Minibinder design against ribosomal protein eL22

The target was large ribosomal subunit protein eL22.

Target sequence: MAVKPVSTPKAAKRVFKIDCSLPLGDSIFDMDNFQQYIASRIKVNGKTANLGEDIVVEADGDFLNVTTTIAFSKRYLKYLTKKFLKKNNFRDYMRVSATGSYTYTIKYFDLEGGDEEFEGEEEEN

Starting binder sequence: QERRIRRRFRRFLRELRRSRSVAEVRRLNAEYAAFFKQSTLPLATKALVLTVLKSKRRMRELEAQ

Computed backbone of the complex, before any changes:
């Protein structure tokens, strides 16, 4: 009869990557802000700010790398990335696309038109 | 105020249409993107993204000449 531990079990080392080359190259957001957000929001054992040695969040050029030695899902990383985009009002303009087994890429939506909101005059009372 | 954002974006569009080199477009993009990044209003974020995307399109047009 096997009893499973309640603690976070170790898993094979994995490196998840988020390719931020487009928004960084275009100066849309700052890698330090993105890195800080992801690192602060990942939950381990139901708690944020609990990464220890099990999860390492590091910038590597235009990529944000999340290195894990515990169970961690690629989909969870997508969720957190989308939350970052929403917090910063980018969600309507950017999407998070799976571009590899352990890789997401941040891409722009195709924005047809969009100029109309900026046309015209407003009169002051 | 959104009025300032609209006015600045309209100016960006006018200057972009007049641009004649990739270097000029890069300079315009840097200037206007910096302005829009100063605001947290959703309209400013839209203007920022449109500035970037329209600058990229204009640079492609100029390179194709």
């Amino acid at each position: 009869m096997a009893v499973k531990p309640v603690s976070t079990p170790k898993a094979a080392k994995r490196v998840f990557k988020i390719d931020c080359s487009l928004p960084l190259g275009d100066s849309i957001f700052d890698m330090d802000n993105f890195q800080q957000y992801i690192a602060s929001r990942i939950k381990v054992n139901g708690k944020t700010a609990n990464l220890g040695e099990d999860i390492v969040v590091e910038a590597d050029g235009d990529f944000l790398n999340v290195t894990t030695t515990i169970a961690f899902s690629k989909r969870y990383l997508k969720y957190l990335t989308k939350k970052f985009l929403k917090k910063n009002n980018f969600r309507d303009y950017m999407r998070v696309s799976a571009t590899g087994s352990y890789t997401y890429t941040i891409k722009y939506f195709d924005l047809e038109g969009g100029d109309e909101e900026f046309e015209g005059e407003e009169e002051e009372n | 105020q959104e009025r300032r954002i609209r006015r600045r974006f309209r100016r960006f569009l006018r200057e972009l249409r007049r641009s004649r080199s990739v270097a000029e477009v890069r300079r315009l993009n840097a200037e206007y993107a910096a302005f829009f990044k100063q605001s947290t209003l959703p309209l400013a974020t839209k203007a920022l993204v449109l500035t970037v995307l329209k600058s990229k399109r204009r640079m492609r047009e100029l390179e194709a000449q």

All structures and binding outcomes here came from computational prediction, and none was measured in an assay.

The first candidate combined T40E and L48I and was predicted to bind more weakly than the starting design, which remained the baseline (the best design so far). In the binder's loop, T40 had grazed target N89, while E40 found no steady partner. On helix 3, L48 had packed against target I28, which I48 hardly reached. Either swap could have been responsible.

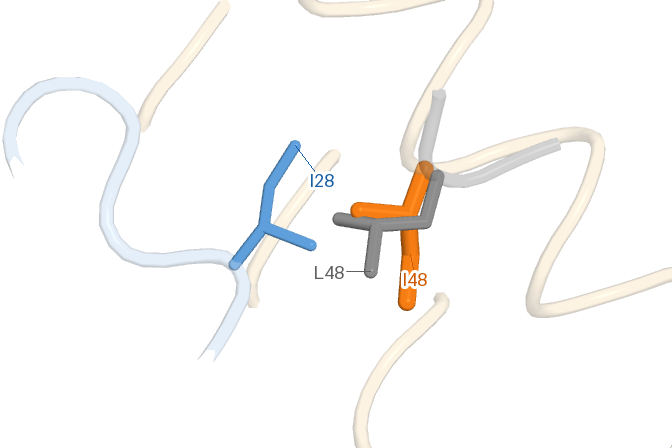
L48I beside target I28, with the old side chain in gray, the new one in orange and the target in blue. Throughout, dashed lines are the polar contacts of just the one model drawn; some don't hold up in repeat predictions, and the text doesn't count them.

I5M with L48W also gave a weaker predicted binder. M5 lost the faint touch that I5 had made on target F118. W48 still met target I28, but binder K37 lost its hydrogen bond to the backbone of target S27, and binder V49 left target Y108. The bulky indole may have shifted the fit.

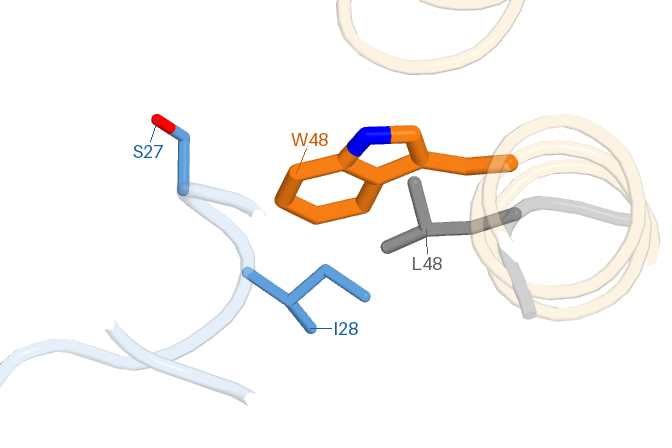
L48W near target S27 and I28.

With K46Y alone, the binder was expected to be weaker. K46, on helix 3, had lain against target Y93, G114 and F118 while forming a salt bridge with E117. Tyrosine packed against all of these but had no charge to pair with the glutamate, which suggested that the positive charge mattered here.

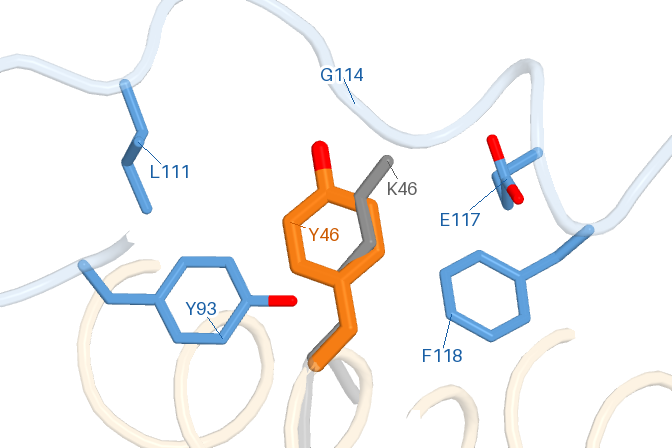
K46Y among target Y93, L111, G114, E117 and F118.

The L48M candidate was predicted to bind more weakly. Methionine packed on target I28 just as leucine had, so the contacts did not explain the drop.

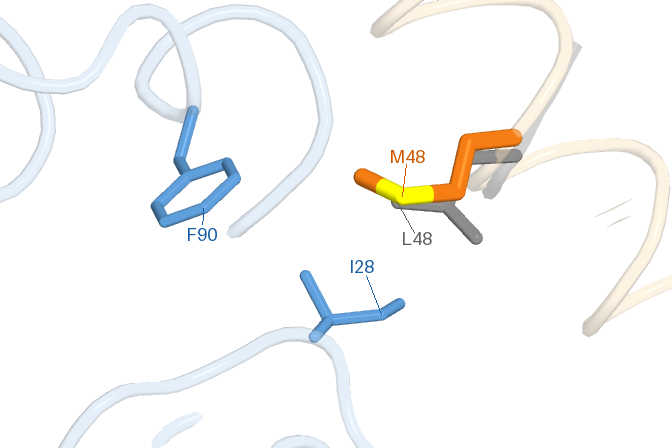
L48M with target I28 and F90.

Pairing R10A with A47I weakened predicted binding. R10, on helix 1, had hydrogen-bonded to the backbone of target F118, something the alanine side chain could not do, and A10 rested against target E121 and E122 instead. I47 kept the alanine's contact with F118. Binder R6 and L43 both lost hold of target E117, so one or both swaps may have unsettled this acidic stretch.

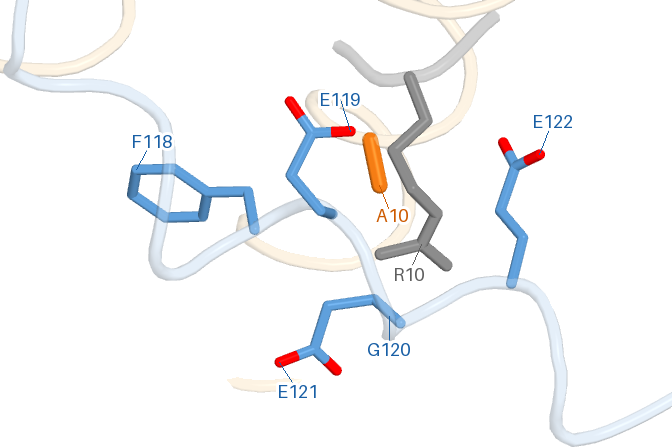
R10A along target residues F118 to E122.

K46E and K56H together were expected to make a far weaker binder. The model could not place this candidate on the target with confidence, so its contacts were unknown. Both lysines had formed salt bridges, K46 with target E117 and K56 with target D26. Reversing one charge and largely removing the other plausibly undermined binding to an acidic surface.

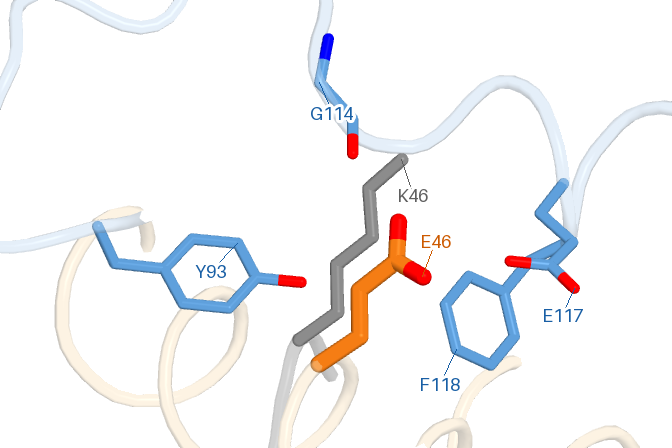
K46E with target Y93, G114, E117 and F118.

For K37E, the prediction was weaker binding. K37, on helix 2, had donated a hydrogen bond to the backbone of target S27, which E37 only brushed. Glutamate cannot serve as that donor, and its charge may also have been unwelcome near target D26.

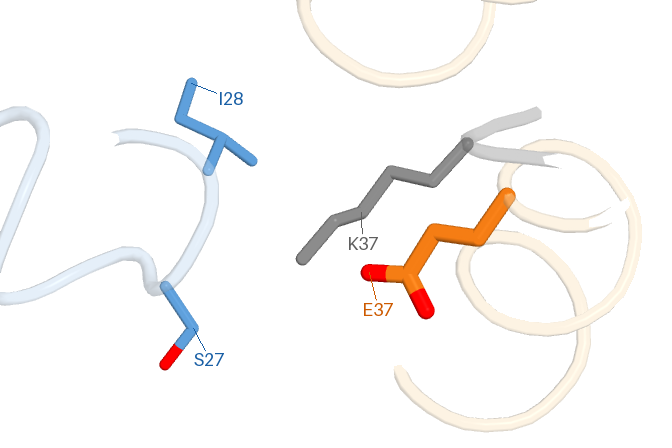
K37E beside target S27 and I28.

The candidate carrying F9I and V52T was predicted to bind more weakly. I9 still packed on target F118, and T52 on target D26 and I28. However, binder R6 and R10 lost their hydrogen bonds to the target backbone, and binder L43 left target E117. New packing on target D115 and D26 apparently did not compensate. The smaller side chain at position 9 may have loosened helix 1, though the threonine could also have contributed.

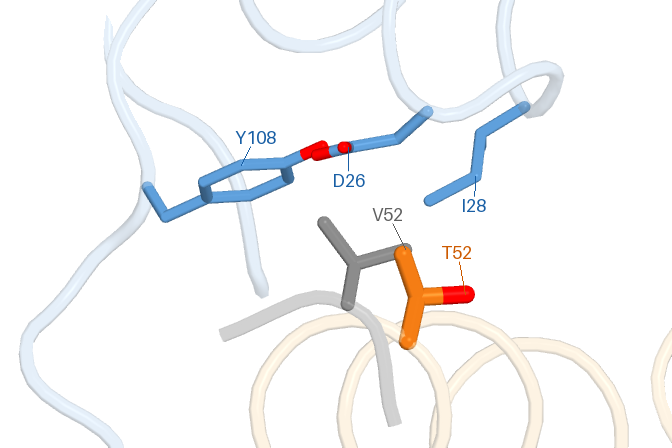
V52T near target D26, I28 and Y108.

A33K with L50F was predicted to bind more tightly and became the baseline. A33, on helix 2, had made no steady contact, whereas K33 reached the backbone of target D26 with a hydrogen bond. On helix 3, L50 had packed on target L111 and F118, while F50 spread across Y93, L111, G114 and D115. The broad ring seemed to suit this partly hydrophobic patch, but the gain could not be divided between the swaps.

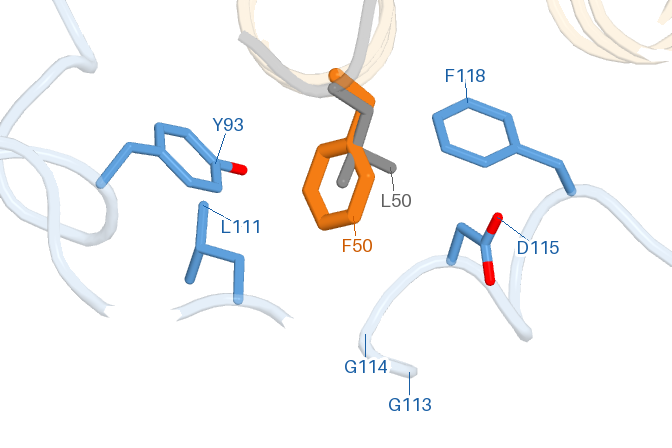
L50F among target Y93, L111, G113, G114, D115 and F118.

R6A left predicted binding about the same and was not adopted. R6 had hydrogen-bonded to the backbone of target E117 and packed on E121, while A6 simply leaned on target F118. The arginine's contacts therefore looked dispensable.

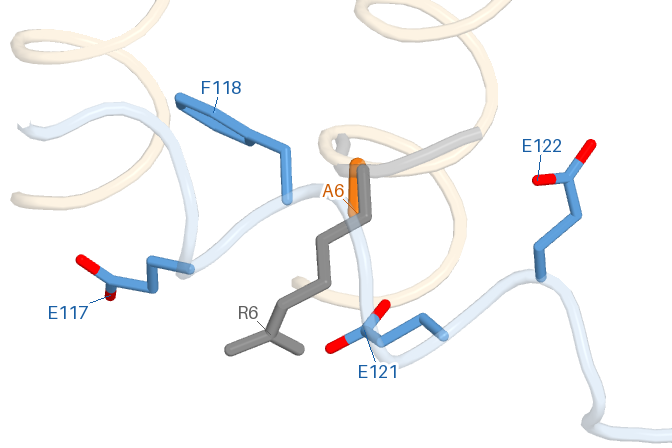
R6A with target E117, F118, E121 and E122.

Combining F9I with K46N gave a much weaker predicted binder. I9 again stayed on target F118, but N46 retained only target Y93, giving up the lysine's packing on F118, hydrogen bond to the G114 backbone and salt bridge with E117. Binder R10, L43 and A47 also lost contacts with E117 or F118. A short, neutral residue at 46 probably could not span this site, although F9I may have shared the blame.

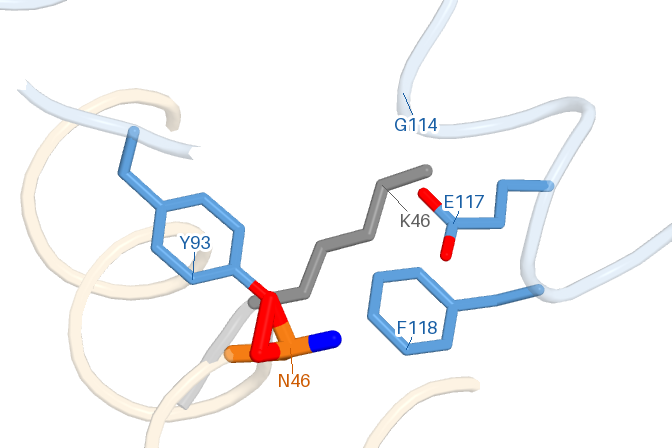
K46N facing target Y93, G114, E117 and F118.

The K37S and F50P candidate was expected to bind far more weakly. S37 no longer reached target S27, and P50 touched only Y93 of the target patch that phenylalanine had covered. Binder K46 also lost its hydrogen bond to target G114. Proline lacks a backbone NH for helical hydrogen bonding, so it may have distorted helix 3 as well.

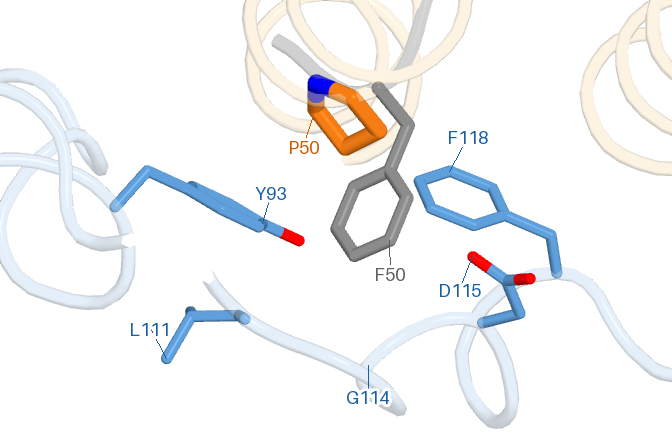
F50P with target Y93, L111, G114, D115 and F118.

With R10H and R57K, predicted binding was essentially unchanged, and the baseline stood. H10 preserved the hydrogen bond to the backbone of target F118 and also packed against that residue. K57 dropped the salt bridge that R57 had made with target E112. That bridge may have counted for little, or the histidine may have offset its loss.

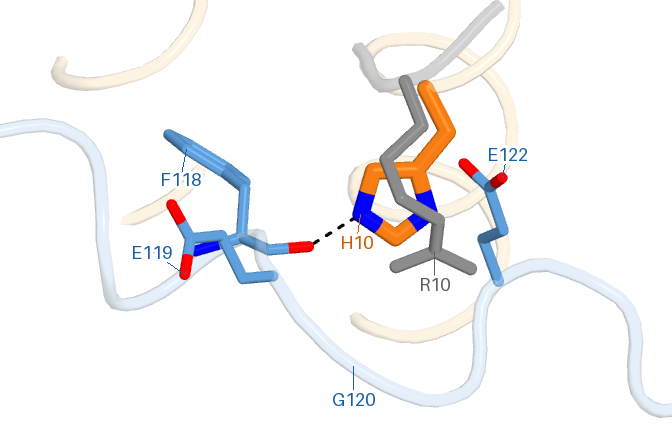
R10H near target F118, E119, G120 and E122.

A30V with T45G was expected to be a stronger binder, and both swaps were carried forward. Neither residue at position 30 made steady contact. T45, early in helix 3, had packed on target N89 and F90, which G45 merely skimmed. Meanwhile, binder T40 gained a backbone hydrogen bond to target N89, and binder L48 gained packing on F90. Removing the threonine side chain may have let this region settle closer, though an indirect effect of V30 could not be excluded.

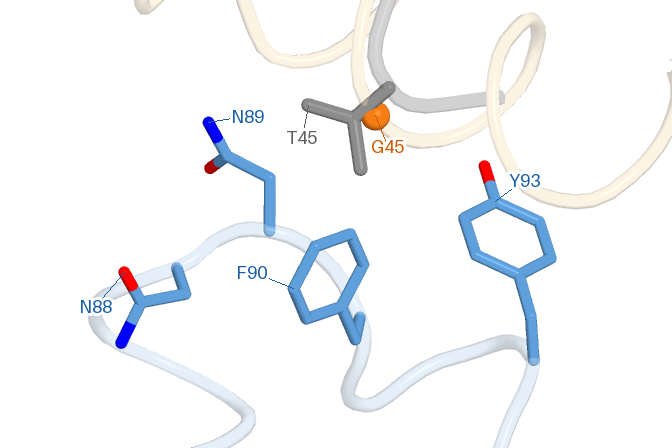
T45G beside target N88, N89, F90 and Y93.

L13F plus V52I was predicted to bind much more weakly. F13, on helix 1, lost the leucine's marginal touch on target D115. I52 kept target D26 and added I28, while binder L48 came away from I28. Crowding was possible, but these modest changes did not account for so large a drop.

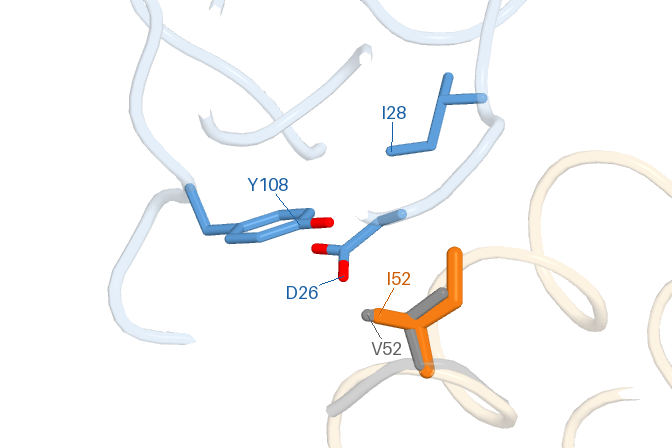
V52I with target D26, I28 and Y108.

Swapping in R3Q and R6P produced a weaker predicted binder. Q3 lost a glancing contact with target E124. P6 stayed on target F118 but gave up the hydrogen bond to E117 and the packing on E121. Since alanine had been tolerated at position 6, proline's strain on helix 1 or the loss of a further positive charge seemed likelier causes than those missing contacts.

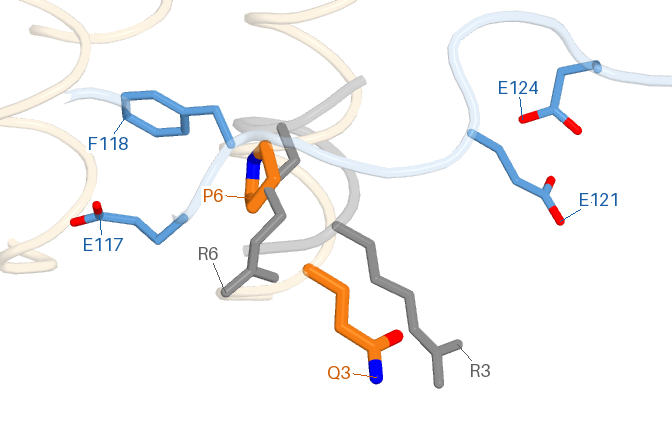
R6P and R3Q with target E117, F118, E121 and E124.

L48I, this time alone, was predicted to bind more tightly and became the baseline. L48 had packed on target I28 and F90, while I48 kept only F90, and binder F50 gained contact with target F118. The differently branched side chain may have let helix 3 seat better. The same swap had been part of the weaker first candidate, so either T40E had caused that loss or isoleucine depended on the swaps adopted since.

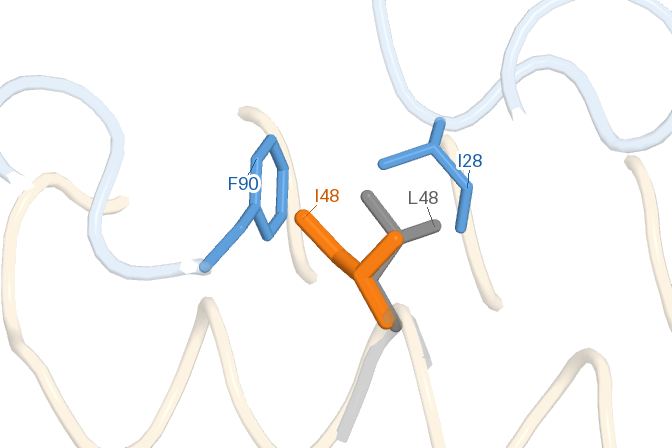
L48I near target I28 and F90.

For F9L with R10L, the model predicted far weaker binding. L9 still packed on target F118, but L10 only grazed G120, losing the arginine's hydrogen bond to the F118 backbone and its salt bridge with target E122. Binder T40 and L41 also lost their backbone hydrogen bonds to target N89. A new salt bridge between binder K46 and target D92 hinted at a shifted pose. Neither swap was kept.

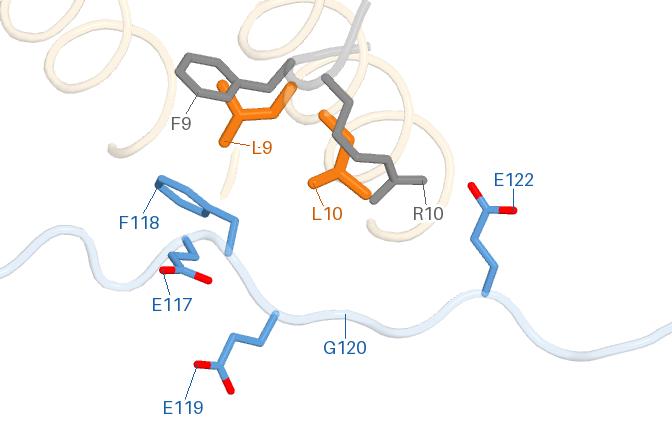
R10L and F9L along target E117, F118, E119, G120 and E122.

The best design overall carried A30V, A33K, T45G, L48I and L50F. It was predicted to bind far more tightly than the starting design, with a confidently modelled interface.

Final binder sequence: QERRIRRRFRRFLRELRRSRSVAEVRRLNVEYKAFFKQSTLPLAGKAIVFTVLKSKRRMRELEAQ

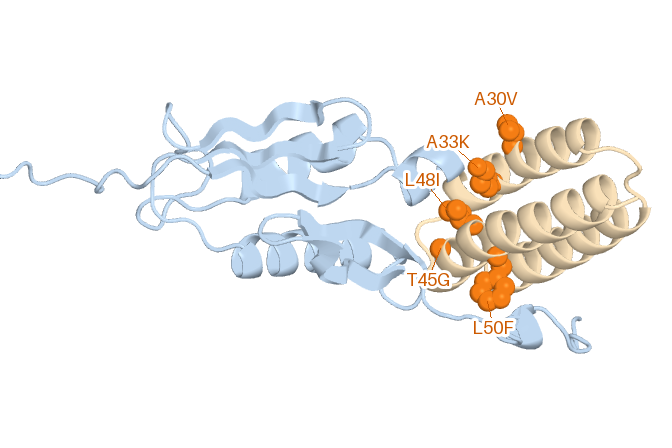
The final complex, with the target in pale blue, the binder in pale orange and the side chains that differ from the start as orange spheres.

Overall, the predictions favored a hydrophobic face on an intact helix 3. Binder I48, V49, F50 and L53 covered target F90, Y93, Y108 and L111, while binder F9, L43, A47 and F50 gathered around target F118. Aromatic rings at 9 and 50, glycine at 45, isoleucine at 48 and valine at 52 were preferred, although of these positions only 48 was varied alone. There, methionine fared worse than leucine, as did tryptophan in a pair.

Around that face, the predictions favored positive charges and hydrogen bond donors. The clearest cases were binder K46, paired with target E117, and binder K37, bonded to the S27 backbone. Binder K33 and K56 engaged target D26, binder K54 met target D115, and arginine or histidine at binder position 10 held the backbone of target F118. The binder's loop at 40 and 41 added backbone hydrogen bonds to target N89, while R6 and possibly R57 could be spared. The predictions disfavored glutamate in place of interface lysines, uncharged residues at 46, nonpolar residues at 10 and proline within the contacting helices.